# Refining a nanobody against a bL25 beta domain protein

The target is the large ribosomal subunit protein bL25 beta domain-containing protein.

Target sequence: MDEMIQAEVPLEPTGTAVGVKTFGGLLEQSLRTLAIECLPRDLPDRITVDISQLNIGDSIHVRDIQFPPGVTPRVQPDLTAFSLLAPVVEEEPAVVEAEAAAAGPEVITEKKEEGEAPAPAAKEKATKEKEQKK

Starting nanobody, numbered sequentially along its chain: QVQLVESGGGLVQAGDSLRLSCAASGRTDDISNMGWFRQAPGKERERVASIFLRVDSTDYADSVKGRFTISRDNAKRTLYLQMNTLKPEDTAVYYCAALVGPYRVYWGQGTQVTVSS

Structure prediction before any mutation:
Amino acid sequence: MDEMIQAEVPLEPTGTAVGVKTFGGLLEQSLRTLAIECLPRDLPDRITVDISQLNIGDSIHVRDIQFPPGVTPRVQPDLTAFSLLAPVVEEEPAVVEAEAAAAGPEVITEKKEEGEAPAPAAKEKATKEKEQKK
Amino acid sequence: QVQLVESGGGLVQAGDSLRLSCAASGRTDDISNMGWFRQAPGKERERVASIFLRVDSTDYADSVKGRFTISRDNAKRTLYLQMNTLKPEDTAVYYCAALVGPYRVYWGQGTQVTVSS
């Protein structure tokens, strides 16, 4: 029980951000778990982060999190854990590989064989430039 | 402290336009968000439009998108709501609100908008 251990624990928001609840902003959680180091007796079930102090446009980085006594993060301190954002109108949910990206409905007109191998290595080693000296 | 005073409400007919104003006074440099809200009789207050000042962005409830426009006059600390193509369903008391810091919300007294068919 006296050796430090490494663990990943859930990172959970607590509190309510008025910018999200009342004014329609969004909470984005970039880290779901956090790698930590602590003694076994200090291992928390989760790390909670109070988001009630955030405005839209603010972020919480790992360095901003208040950890329980004895707990040290094992990740870069400037990683973003939570962000409050204004709603984004233009969100493309899917990379359109489904639109037949893999199948290519409008592009089916060309069953192009993948015959274009990368160009064979051209091996040209001619660095000889000797000039007669004058 | 922030004080908010709405104006511009009234009785109009369906299809008309109306512009609401909200004058902010006091310590307004700490305002991070502003918005327009409305409450019809017997219904809960709902958000109509928001402006997020720190990221210079706006958002609208689906029911008013395309008809209402929120804007702000930099010179006068005034928030506006341009309401076009009004419908009887838009009848409500409209409130201006401002978020100072992360959680202090100030509300105006409200202005009545009534849209008759």

All structures and binding effects described here are computed, not measured.

## 1. S50->L

The first step changes S50->L in the nanobody's CDR2, and predicted affinity is far lower than for the starting design. The serine hydrogen bonds to the backbone of target F23, whereas the leucine variant cannot be placed reliably on the target. Leucine has no hydroxyl and needs more room, and either difference could be responsible. S50 stays.

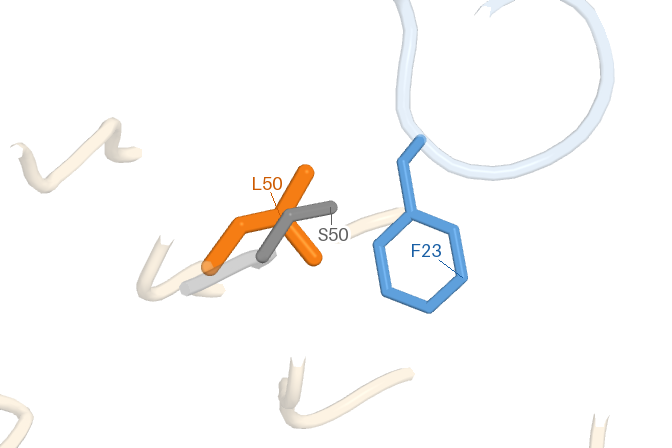
S50->L near target F23, with the old side chain in gray, the new one in orange and the target in blue. Throughout, dashed lines are the polar contacts of just the one model drawn; the text follows the consensus of the predictions, so the two can differ.

## 2. N33->S and S50->A

Combining N33->S in CDR1 with S50->A is predicted to be deleterious. Serine at 33 still rests against target F23, but alanine at 50 only grazes it and cannot make the hydrogen bond. Binder L99 and W107 gain contacts with target G19 and T22, while contacts with target G24 and G25 and a hydrogen bond to N55 disappear. The missing hydroxyl is a plausible cause, though the changes are not separated. Neither is kept.

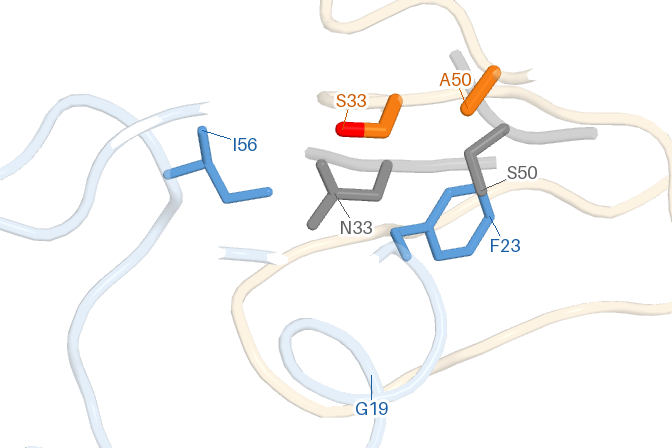
N33->S and S50->A with target G19, F23 and I56.

## 3. S32->N

With S32->N in CDR1, the nanobody is expected to be a stronger binder. Serine already hydrogen bonds to target N55. Asparagine keeps a hydrogen bond and also lies against that residue, so the larger polar side chain probably helps by adding contact surface. This design becomes the running best.

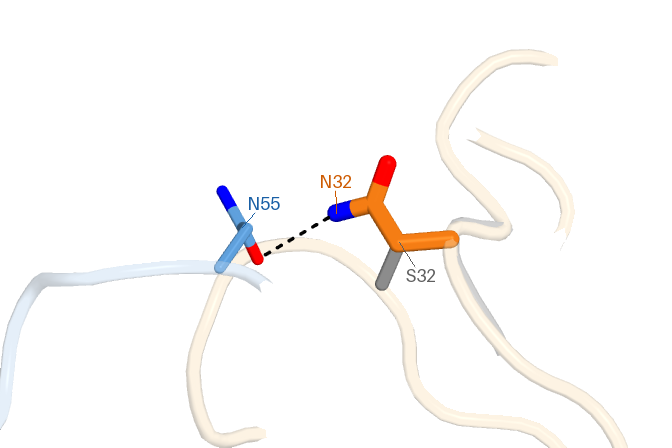
S32->N beside target N55, with the old binder laid onto the new pose.

## 4. G101->T and Y103->L

Two CDR3 changes, G101->T and Y103->L, are together predicted to be very harmful. In the running best, G101 brushes target N55 and Y103 leans on target Q53. The variant has no dependable binding geometry, so its contacts cannot show whether the stiffer backbone or the lost aromatic side chain matters. Both changes are dropped.

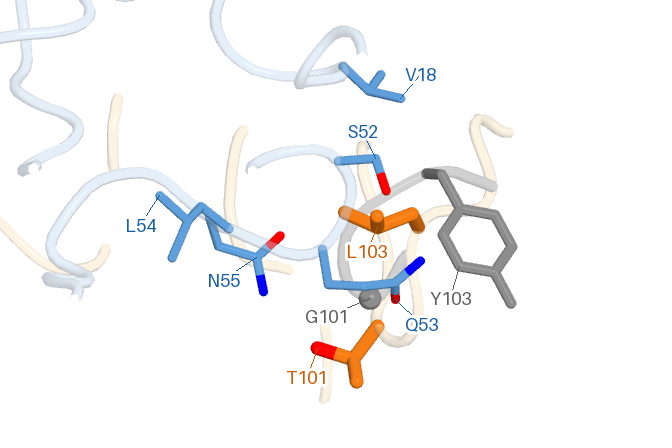
G101->T and Y103->L with target V18 and the stretch from S52 to N55.

## 5. G35->T

Changing G35->T at the end of CDR1 gives a design that is far inferior by the score. The glycine lies just within reach of target F23, and with threonine no convincing complex emerges. A faint contact need not mean a gap worth filling: glycine may be leaving room for the target's ring. G35 is retained.

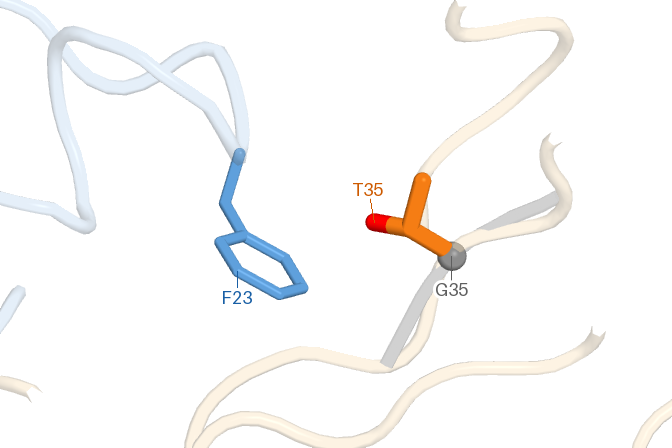
G35->T next to target F23.

## 6. D59->G

The CDR2 change D59->G is predicted to be neutral. Aspartate sits against target P87, and glycine keeps only a trace of that contact. Since the whole side chain can go at no clear cost, it seems to contribute little. The running best keeps D59.

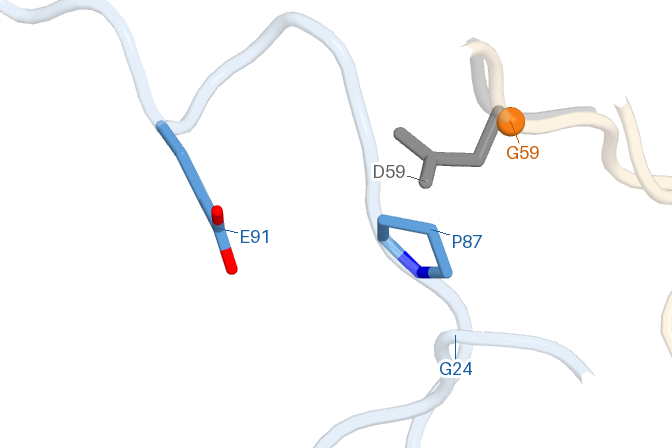
D59->G with target G24, P87 and E91.

## 7. G35->V

Predicted affinity is much lower with G35->V. Glycine's light touch on target F23 again gives way to a complex that cannot be modelled with confidence. Valine resembles threonine in shape but is nonpolar, so their shared outcome points to bulk or branching more than polarity. The change is discarded.

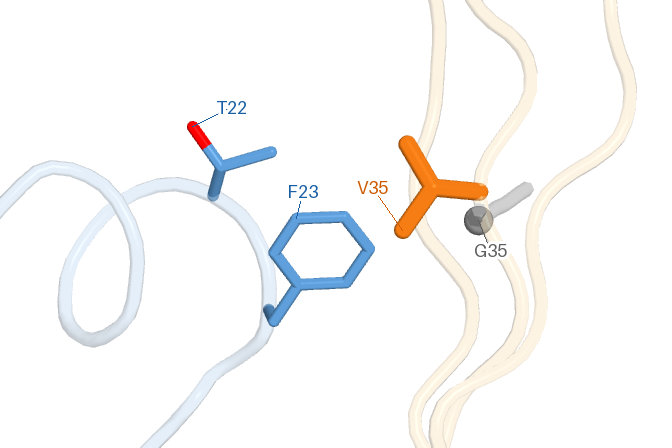
G35->V near target T22 and F23.

## 8. L99->E and G101->D

A nanobody carrying L99->E and G101->D in CDR3 is expected to be a weaker binder. Glutamate still meets target V18 and F23, while aspartate at 101 finds no stable partner. The binder shifts: its Y103 gains a hydrogen bond to the backbone of target Q53 and a contact with L54, but its P102 leaves Q53. Placing a charge against hydrophobic residues is a likely cost, although G101->D may share the blame. The running best stands.

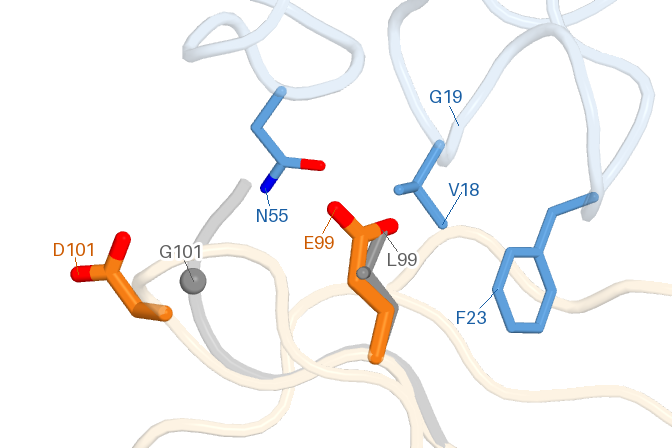
L99->E and G101->D with target V18, G19, F23 and N55, the old binder laid onto the new pose.

## 9. P102->S and Y103->D

The CDR3 pair P102->S and Y103->D is predicted to be beneficial. Proline and tyrosine simply rest against target Q53. Their replacements both hydrogen bond to it, and the serine also keeps close contact. As the binder repositions, the backbone of its G101 gains a hydrogen bond to target N55, while its N32 loses one.

Small polar side chains appear to suit this amide-rich target loop, and removing proline may help CDR3 adjust. Both changes enter the running best, with the credit undivided.

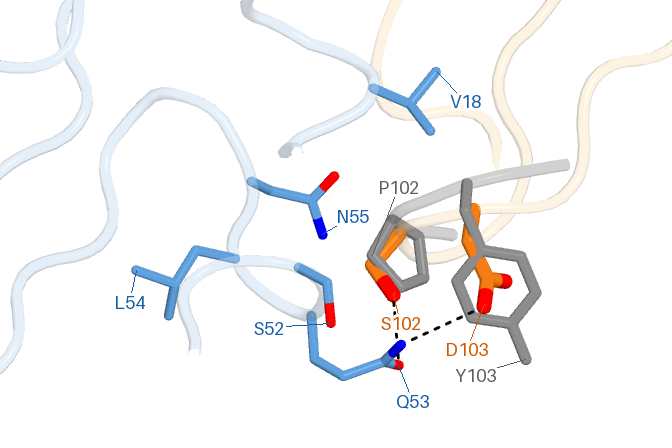
P102->S and Y103->D with target V18, S52, Q53, L54 and N55.

## 10. N33->D and R104->E

This step makes N33->D in CDR1 and R104->E in CDR3, and predicted affinity is higher. Binder position 33 lies against target F23 before and after, and position 104 has no lasting target contact in either form. The contacts therefore do not explain the gain, though the more negative overall charge might play a part. Both changes are carried forward.

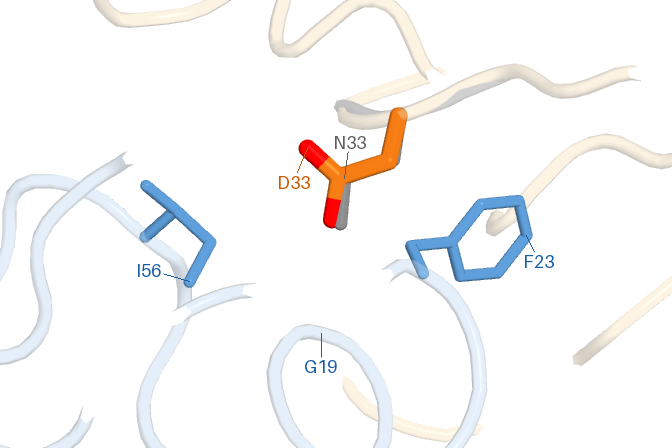
N33->D with target G19, F23 and I56.

## 11. F52->Y and R54->S

With F52->Y and R54->S in CDR2, the design is inferior by the score. Tyrosine keeps phenylalanine's contacts with target F23, I56, A86 and P87 and adds a hydrogen bond to the F23 backbone, but loses G25. Serine preserves a hydrogen bond to the backbone of target I56, yet gives up arginine's contact with N55 and its salt bridge to D58. The lost charge pair may outweigh the new hydrogen bond, but neither change is tested alone. F52 and R54 remain.

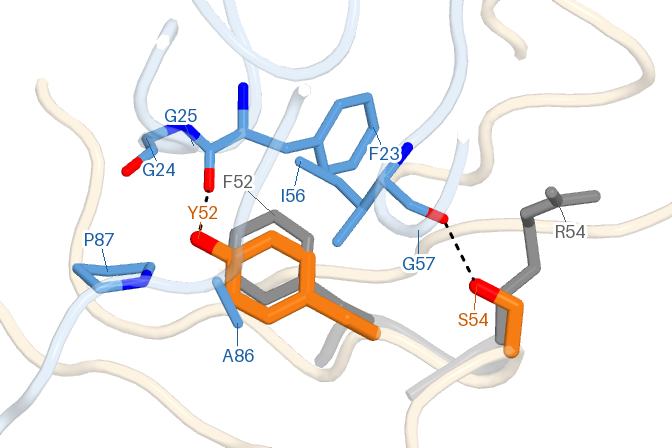
F52->Y and R54->S among target F23, G25, I56, A86 and P87.

## 12. G35->Y and S102->N

Pairing G35->Y in CDR1 with S102->N in CDR3 is predicted to be strongly deleterious. Beforehand, G35 skims target F23 and S102 hydrogen bonds to target Q53; afterwards, there is no trustworthy bound arrangement. Crowding at position 35 would fit steps 5 and 7, which leaves the effect of asparagine at 102 unknown. The pair is set aside.

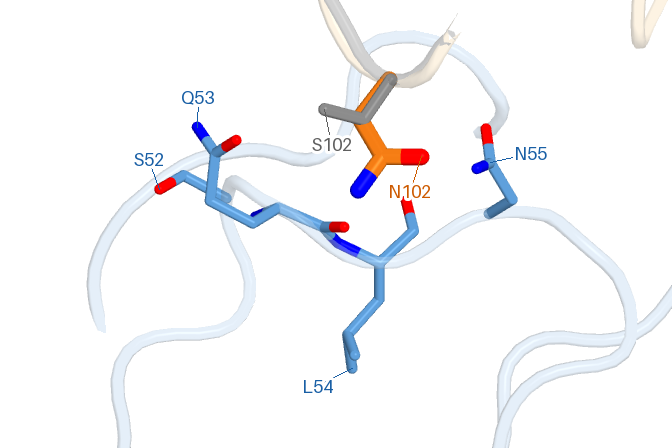
S102->N beside target S52 to N55, with the variant laid onto the earlier design's pose.

## 13. N32->S and G101->T

Reverting N32->S in CDR1 while making G101->T in CDR3 lowers predicted affinity. Serine replaces asparagine's close contact with target N55 by a hydrogen bond, and threonine keeps the backbone hydrogen bond to that same residue. Hydrogen bonds alone are thus a poor guide here. The result agrees with the preference for asparagine in step 3, although threonine could also strain the loop. Neither change is adopted.

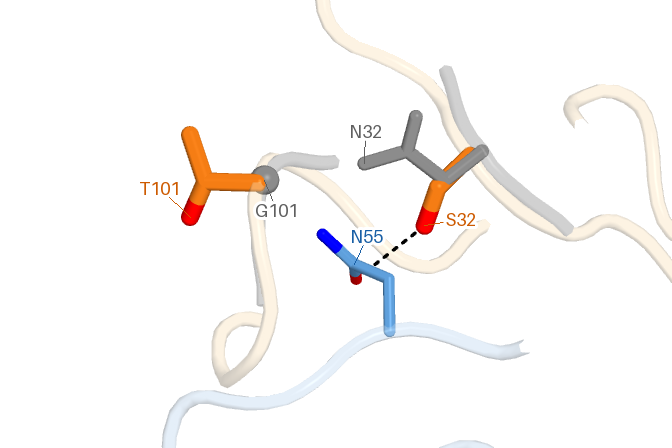
N32->S and G101->T around target N55.

## 14. D33->F and A98->R

The variant with D33->F in CDR1 and A98->R in CDR3 is expected to be a far weaker binder. D33 sits against target F23 and A98 only just reaches it, but with the larger residues the binder's placement becomes uncertain. Either could overfill the space around the ring, and arginine may also bury a charge. The running best is unchanged.

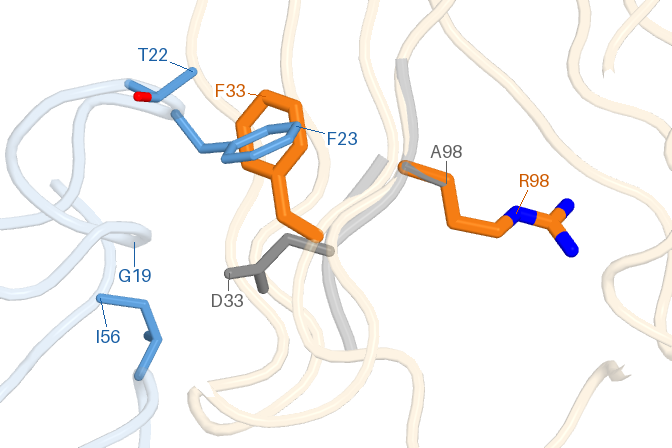
D33->F and A98->R with target G19, T22, F23 and I56, the variant laid onto the earlier design's pose.

## 15. T58->V and D59->S

The CDR2 changes T58->V and D59->S are predicted to be harmless, with no clear gain. Position 58 makes only glancing contact with target P87 and V89 in both forms, and serine at 59 meets P87 as aspartate does. As in step 6, this part of the interface seems tolerant. The changes are not kept.

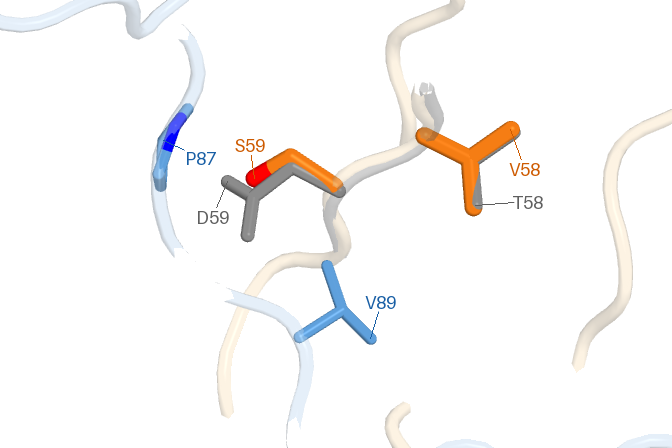
T58->V and D59->S near target P87 and V89, with the old binder laid onto the new pose.

## The final design and what the target favors

The best design overall comes from step 10 and carries S32->N, N33->D, P102->S, Y103->D and R104->E. Its predicted affinity is far higher than that of the starting nanobody, and its interface is modelled with confidence.

Final sequence: QVQLVESGGGLVQAGDSLRLSCAASGRTDDINDMGWFRQAPGKERERVASIFLRVDSTDYADSVKGRFTISRDNAKRTLYLQMNTLKPEDTAVYYCAALVGSDEVYWGQGTQVTVSS

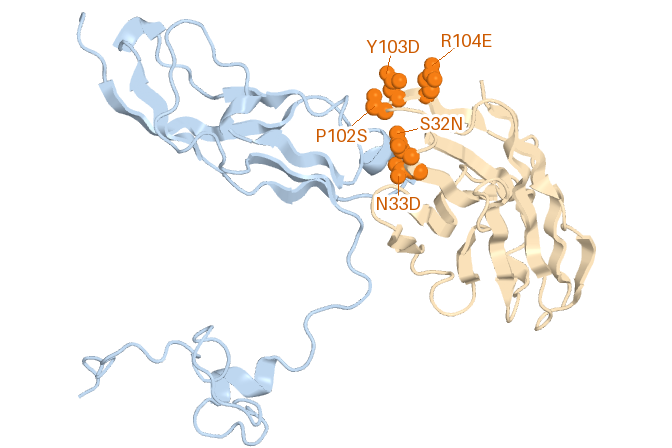
The final complex, with the target in pale blue, the binder in pale orange and the side chains that differ from the start as orange spheres.

The predictions favor a binder that encloses target F23 without crowding it. Binder F37, F52, A97, L99 and V105 provide a hydrophobic lining, joined by D33 and R47, while S50 hydrogen bonds to the F23 backbone. Glycine at 35 and serine at 50 are preferred over every replacement tried.

Along target Q53 to D58, the predictions favor polar partners: asparagine at binder position 32 against N55, and serine and aspartate together at 102 and 103 near Q53. The best design also keeps G101, whose backbone bonds to target N55, and R54, which pairs with target D58, though both are only replaced alongside other changes. The acidic pair D33 and E104 is favored for reasons the contacts do not reveal, and binder positions 58 and 59 accept the substitutions tried.

The clearest things to avoid are added bulk at binder position 35 and leucine at 50. Paired changes argue more tentatively against large residues at 33 and 98, acidic residues at 99 and 101, threonine at 101, and giving up the salt bridge at 54.